# An antibody against a charged helix of a DUF3168 protein

A glutamate sits in the middle of the site, with an arginine one helical turn before it and a lysine one turn after. This helix belongs to the target, a DUF3168 domain-containing protein from Enterobacteriaceae. The binder is an antibody Fv with a heavy chain (HC) and a light chain (LC). All structures and binding outcomes here are computed, and none has been measured.

Target sequence: MTNLPRLGIKRALEEIIVKELNLKYVKNAFTTGVKEPVQVMIPGMTEEYTRIGLQSKLASVLSITIDIFSEKSETGVHKAVYDLISIKANHEKLIPFKIDKIYPSSSFTDYDSEASNGHVSAQIILTFEYLM

Starting antibody: VH: QVQLVESGGGVVQPGRSLRLSCAASGFTFSDYAMHWVRQAPGKGLEWVAVISDDGSEKYSVDSVKGRFTISRDNSKNTLFLQMNSLRAEDTAVYYCAKALFPIISDNEFVVWGQGTTVTVSS VL: QSVLTQPPSVSAAPGQKVTISCSGSTSNIGVSDVSWYQQLPGTAPKLLIYDNNKRPSGIPDRFSGSKSGTSTTLGITGLQTGDEADYYCGTYDYIQLINVFGGGTKLTVL

Computed backbone of the complex, before any changes:
């Protein structure tokens, strides 16, 4: 095994976004004129480590940033935020990572009514705590 | 009408290189992740590599890392596998496969090509 | 040495039912959706089941899939001689970050 758990967690989160929440996942930039009302991106993550005891175990606090965008659906953005912050540690796709806690550590919504089309965007940070 | 056609296979000596191509038609190639899967003679399927819809994410099985590079040209609807430092154990039929979704963890290979044969022997 | 374990062969008479098992772990079948592939002799594989139990268009309902824990099963009823093939389970492993297949099961219709 040569991979940090955070990559598997990110992959599981992508599967949840696309297959369970039916949201359009984009990798680089949000676009307009698409048929899907809500777009989602994972622009980054941070992870902090604390060594525990003499046993060389690492406690990890992984924060995954999730950006949410809609050209025209305020209610779609808020529903996506709700669905994402409702993901629990016992979700079947997350069980292999033995996550102790998942919680939203921040959230904001931005209304761009002055720019072009009244776009709505949101950002949440989901924080995962687990041992390695 | 959806079709994938592999080419570029052949017989080569160990240490040599080959480049496989997979020509796609009948669908919007740039909307999907693409995979290479191989099958050694008389053996089962072995997944080799994946590339995301826009080419920004790539991953491969450990046995080929550093030797094989997956790539795509969306303007030409073509998937590639550059195989360097070939070994006898790379002998197989190589298939390209189209995923159902653009994400690289998708394991639903909905369309397969006919395969191209690579033989590595002295 | 496949990551996923399948019986090497199964057999049954025409018209009968057969099941093909596929066993994995918590990092793959336990969390990931499973696909099944049919490979007729001399041909490329074909997707038979996806998302554990769903059939692509054109696949008859006598093919079925199920998943429980870290195991998955392909069921085939009303066996036909044209069903003689190799069958593979496949899924994603979230720890190794690769797609994995079972070793394959040869179905013989006697």
């Amino acid at each position: 095994m040569t991979n940090l758990p955070r990559l598997g967690i990110k992959r599981a989160l992508e599967e949840i976004i696309v297959k369970e929440l039916n949201l359009k996942y984009v990798k680089n930039a949000f676009t307009t004129g698409v048929k899907e009302p809500v777009q989602v991106m994972i622009p980054g993550m941070t992870e902090e480590y604390t060594r525990i005891g003499l046993q060389s175990k690492l406690a990890s606090v992984l924060s995954i940033t999730i950006d949410i965008f809609s050209e025209k659906s305020e209610t779609g953005v808020h529903k996506a935020v709700y669905d994402l912050i409702s993901i629990k540690a016992n979700h079947e796709k997350l069980i292999p990572f033995k996550i102790d806690k998942i919680y939203p550590s921040s959230s904001f919504t931005d209304y761009d009514s002055e720019a072009s089309n009244g776009h709505v965007s949101a950002q949440i940070i989901l924080t995962f705590e687990y041992l390695m | 009408q959806v079709q994938l056609v592999e080419s570029g296979g052949g017989v080569v000596q160990p240490g040599r290189s080959l480049r496989l191509s997979c020509a796609a038609s009948g669908f919007t190639f740039s909307d999907y992740a693409m995979h290479w899967v191989r099958q050694a003679p008389g053996k089962g399927l072995e997944w080799v590599a994946v590339i995301s819809d826009d080419g920004s994410e790539k991953y491969s099985v450990d046995s080929v890392k550093g030797r094989f590079t997956i790539s795509r040209d969306n303007s030409k609807n073509t998937l590639f596998l550059q195989m360097n430092s070939l070994r006898a154990e790379d002998t197989a039929v190589y298939y390209c496969a189209k995923a159902l979704f653009p994400i690289i963890s998708d394991n639903e290979f909905v369309v397969w090509g006919q395969g191209t044969t690579v033989t590595v022997s002295s | 040495q496949s990551v996923l374990t399948q019986p090497p062969s199964v057999s049954a008479a025409p018209g009968q039912k057969v099941t093909i098992s596929c066993s994995g772990s918590t990092s793959n079948i336990g969390v990931s959706d499973v696909s099944w592939y049919q490979q007729l002799p001399g041909t490329a594989p074909k997707l038979l089941i996806y998302d554990n139990n769903k059939r692509p268009s054109g696949i008859p309902d006598r093919f079925s899939g199920s998943k429980s824990g870290t195991s998955t099963t392909l069921g085939i009823t009303g066996l036909q001689t044209g069903d003689e093939a190799d069958y593979y389970c496949g899924t994603y492993d979230y720890i190794q970050l690769i797609n994995v297949f079972g070793g394959g099961t040869k179905l013989t219709v006697l």

Numbering runs sequentially along each chain and follows no antibody convention. Binder residues carry HC or LC, while unprefixed residues belong to the target, including that glutamate, E15, and its neighbours R11 and K19. Each step mutates the parent, the best design so far.

## The flanks of the site

Step 1, LC V31→A, probably leaves the antibody binding much more tightly. In CDR-L1, the valine rests against E92, K93 and P96 and makes a backbone hydrogen bond to K93. Alanine keeps that bond and the P96 contact, while LC S27 and LC I95 gain packing against P96, and HC S105 against E15. The smaller side chain may let the surrounding loops settle closer. This variant becomes the parent.

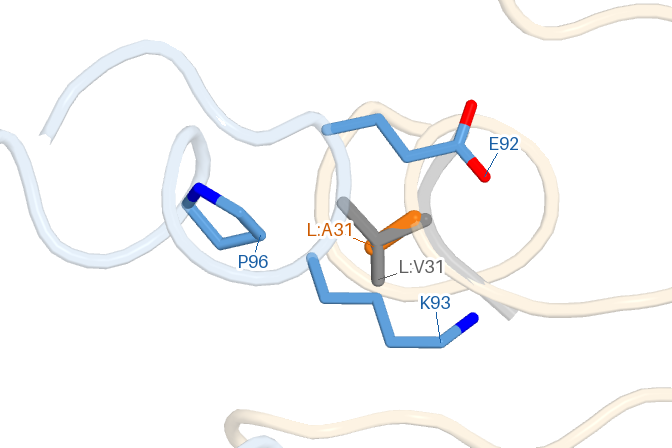
LC V31→A beside E92, K93 and P96, with the old side chain gray, the new one orange and target residues blue. Only one of the repeated predictions is pictured each time, with dashes for its possible hydrogen bonds; some don't hold up in repeat predictions, and the text doesn't count them.

In step 2, HC E57→S, predicted affinity falls below the parent's. The CDR-H2 glutamate forms salt bridges with K10 and R11 and lies against K27, whereas serine only grazes K27. Losing those charge pairs apparently costs more than is gained by removing an acid near E14. The glutamate stays.

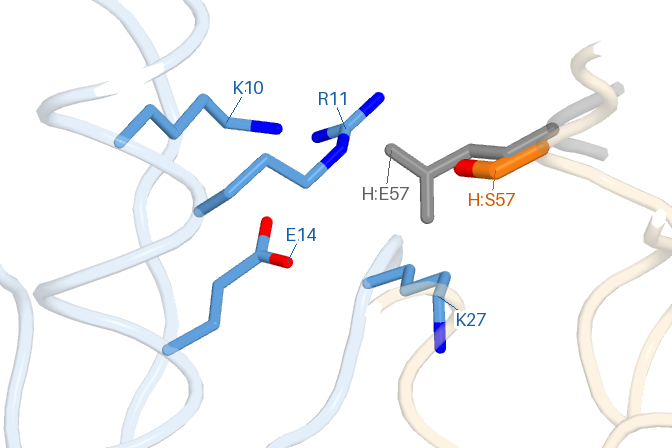
HC E57→S with target residues K10, R11, E14 and K27.

The LC G30→K variant of step 3 shows essentially unchanged binding in the model. Glycine scarcely reaches E92, and lysine does no more, forming no salt bridge despite its complementary charge. The position seems too peripheral to matter much, and the parent is kept.

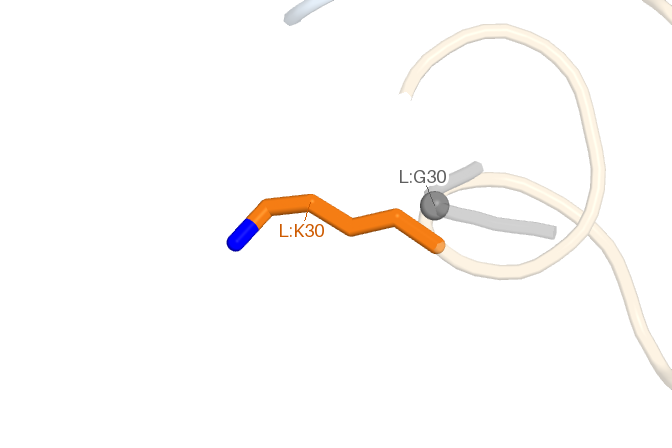
LC G30→K, with no target residue near enough to be drawn.

## Where CDR-L3 and CDR-H3 meet the helix

Step 4, LC Y94→D, is predicted to weaken binding greatly. The tyrosine spans R11, A12, E15 and F97, of which aspartate retains only F97. Polar contacts also shift elsewhere, with both gains and losses. A short acid probably covers this surface poorly and brings unwelcome charge into the neighbourhood of E15. The mutation is dropped.

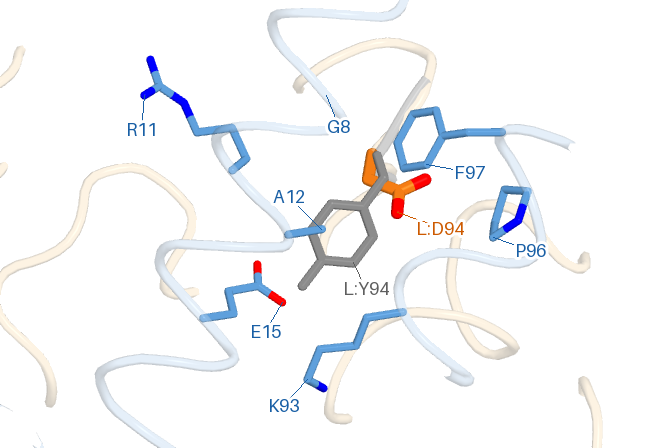
LC Y94→D among G8, R11, A12, E15, K93, P96 and F97.

If LC Y92→D is introduced, as in step 5, the computed verdict is severe impairment. The tyrosine only brushes R11 in the parent, and the variant yields no reliable model of the complex, so the contacts do not explain the loss. The ring might support the antibody's own loops. The parent stands.

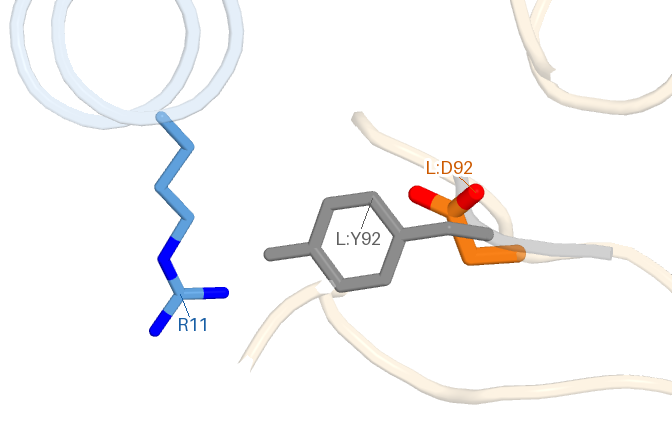
LC Y92→D beside target residue R11.

Step 6, LC I95→H, probably leaves the antibody binding about as tightly as before. Isoleucine lies against P96 and F97. Histidine gives up F97 but stays on P96, hydrogen-bonds to that residue's backbone and adds a backbone hydrogen bond with N3. Polar contacts seem to compensate for lost nonpolar packing, and the isoleucine is retained.

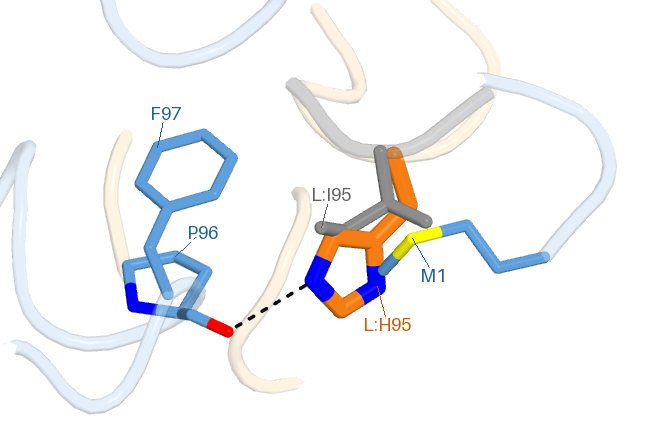
LC I95→H with target residues M1, P96 and F97.

In step 7, HC S105→K, predicted affinity drops far below the parent's. This CDR-H3 serine fits against R11 and E15 and hydrogen-bonds to the latter. Lysine could in principle pair with E15, but no dependable bound arrangement emerges. A long cationic chain may simply not fit beside R11, where a small hydroxyl group does. The serine stays.

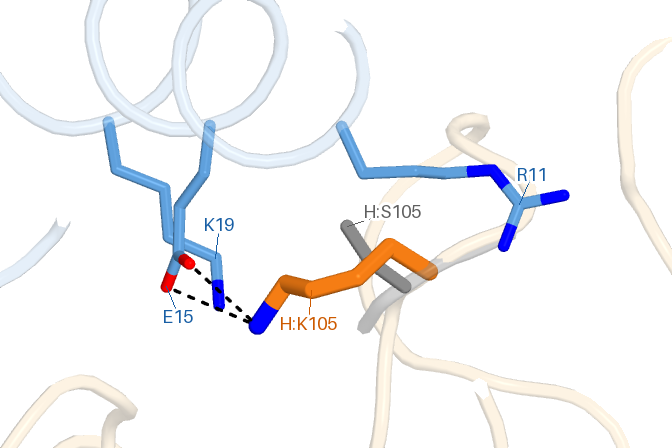
HC S105→K with target residues R11, E15 and K19.

The LC Y94→L variant of step 8 shows improved binding in the model. Leucine preserves the tyrosine's packing against R11, A12 and F97 and exchanges E15 for K93. Elsewhere, HC D54 gains a salt bridge with K27 and HC Y59 a hydrogen bond to R11. HC E57 loses its bridge to K10, but two close approaches between acids also disappear. Taken with the aspartate result, this suggests that the position needs nonpolar bulk, which need not be aromatic. The new parent carries LC A31 and LC L94.

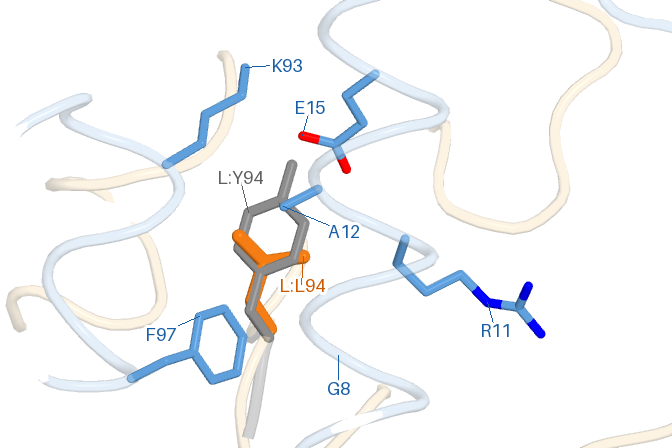
LC Y94→L among G8, R11, A12, E15, K93 and F97.

Step 9, LC Q96→V, is predicted to leave binding about the same. Glutamine and valine both make only glancing contact with N3. LC I95 gains a backbone hydrogen bond to N3, and LC D33 pairs with K93 while approaching the like-charged E92, with no evident net benefit. The mutation is not carried forward.

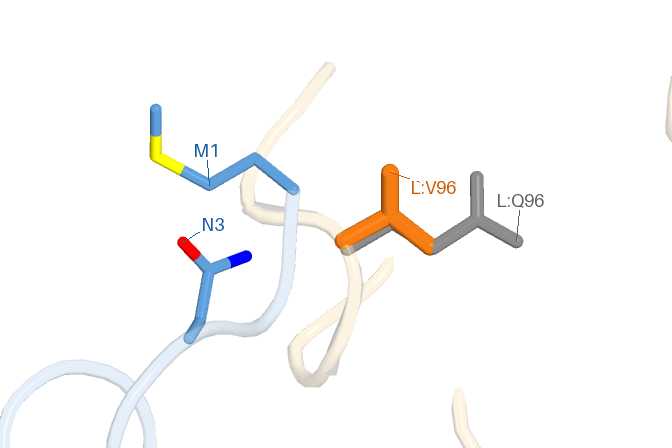
LC Q96→V near target residues M1 and N3.

## Along the helix face

If HC S105→D and LC D33→L are introduced together, as in step 10, the computed verdict is a large loss of binding. The new aspartate still touches R11, but it replaces the serine's hydrogen bond to E15 with a nearby negative charge. The leucine reduces a salt bridge with K19 to simple packing. Either change could be costly, and the pair does not separate them. Neither is kept.

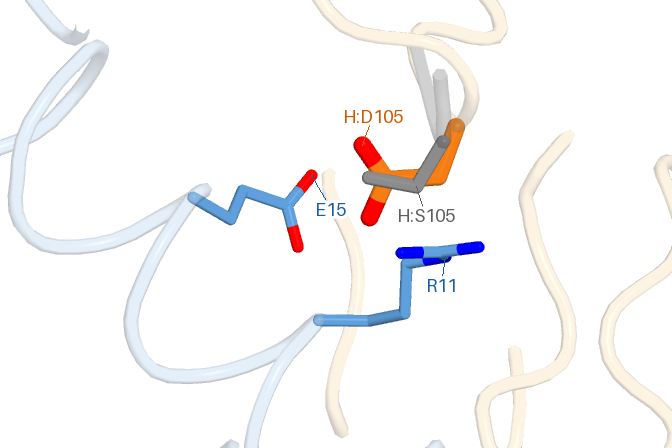
HC S105→D beside target residues R11 and E15.

Step 11, HC I104→D, probably leaves the antibody binding less tightly. Isoleucine leans on R11, whereas aspartate leaves it to pair with K27, and HC D54 loses its own bridge to that lysine. One salt bridge thus appears merely to replace another, at the price of the isoleucine's packing. The parent is unchanged.

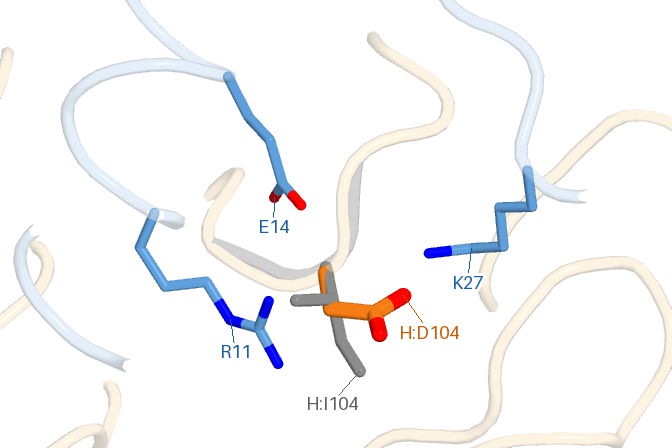
HC I104→D with target residues R11, E14 and K27.

In step 12, HC I103→G, predicted affinity is sharply diminished. The isoleucine covers E15 and V18, while glycine holds no consistent contact with the target. Even a highly charged helix offers hydrocarbon surface, and uncovering it is the likely cost, perhaps compounded by a more flexible loop. The isoleucine remains.

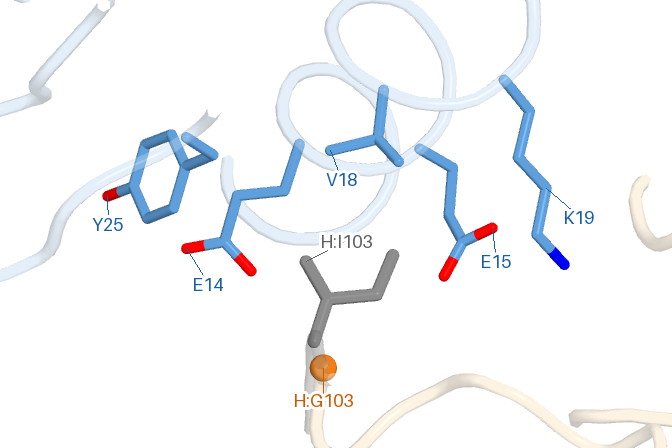
HC I103→G among E14, E15, V18, K19 and Y25.

The step 13 variant, combining HC S105→D with LC Y92→F, shows greatly reduced binding in the model. Aspartate again sets its charge next to E15 in place of a hydrogen bond. The tyrosine, which in this parent rests against R11, becomes a phenylalanine that only skims E15. The aspartate is a plausible culprit because both pairs containing it fare badly, but it is never tested alone, and the missing tyrosine hydroxyl may also matter. Both mutations are discarded.

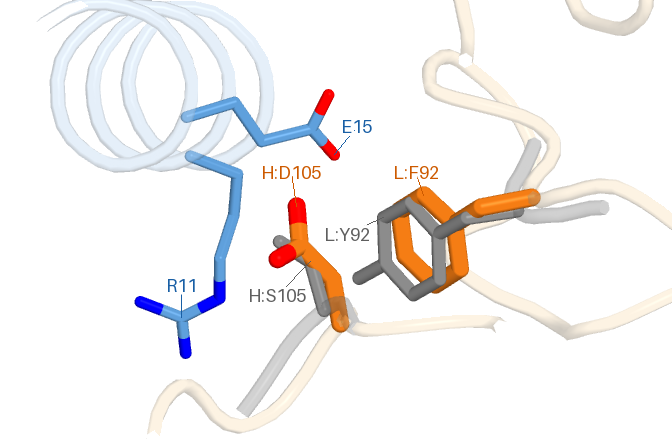
HC S105→D and LC Y92→F with target residues R11 and E15.

## The rim near K19 and K93

Step 14, HC E108→N together with LC S32→G, is predicted to strengthen binding. The glutamate has only marginal contact with K19 in the parent, as does the asparagine that replaces it. The serine lightly touches E15 and K93, and glycine only K93. Next door, LC D33 gains a salt bridge with K93, although it also comes close to E15 and E92. A small adjustment of CDR-L1 may contribute, but the direct contacts explain little, and neither mutation can be credited alone. Both are kept.

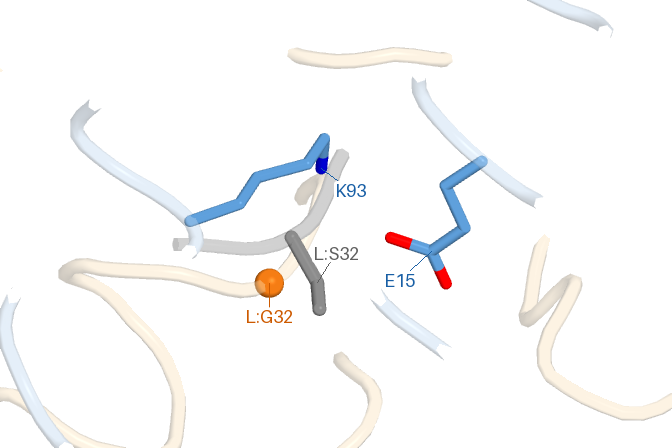
LC S32→G beside target residues E15 and K93.

## The interface as a whole

The best design of the series is the step 14 variant, which carries LC V31→A, LC S32→G, LC Y94→L and HC E108→N. Its predicted binding is far better than that of the starting antibody.

Final antibody: VH: QVQLVESGGGVVQPGRSLRLSCAASGFTFSDYAMHWVRQAPGKGLEWVAVISDDGSEKYSVDSVKGRFTISRDNSKNTLFLQMNSLRAEDTAVYYCAKALFPIISDNNFVVWGQGTTVTVSS VL: QSVLTQPPSVSAAPGQKVTISCSGSTSNIGAGDVSWYQQLPGTAPKLLIYDNNKRPSGIPDRFSGSKSGTSTTLGITGLQTGDEADYYCGTYDLIQLINVFGGGTKLTVL

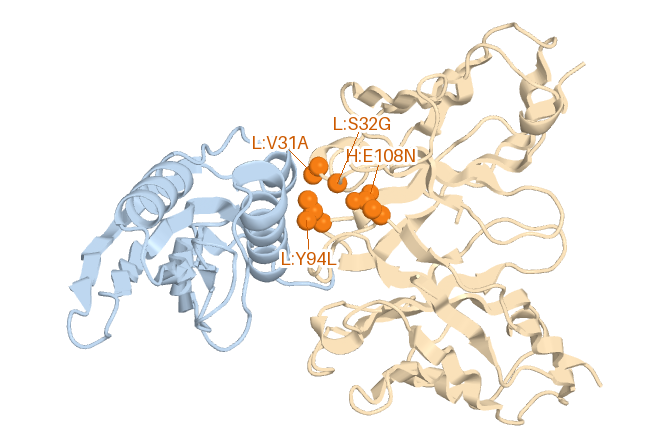
The whole final complex, with the target pale blue, the antibody pale orange and side chains that differ from the start as orange spheres.

The predictions favor nonpolar cover along the charged helix: HC I103 over E15 and V18, HC I104 against R11, and a leucine at LC position 94 reaching from R11 to F97. HC F101, never varied, extends that cover to K19. At the centre, they favor a small, neutral hydrogen-bonding partner for E15, as HC S105 provides, and the tyrosine at LC position 92 is best retained.

Around this core, the preferred design sets acids against the target's basic residues, with HC D54 at K27, HC E57 at R11 and K27, HC D106 at K19, and LC D33 at K19 and K93. Near P96, alanine suits LC position 31 better than valine, while LC positions 30, 95 and 96 tolerate the replacements tried. The models argue against charge at HC position 105, against removing the acid at HC position 57, and against trading the core's packing side chains for aspartate or glycine, even where a new salt bridge results.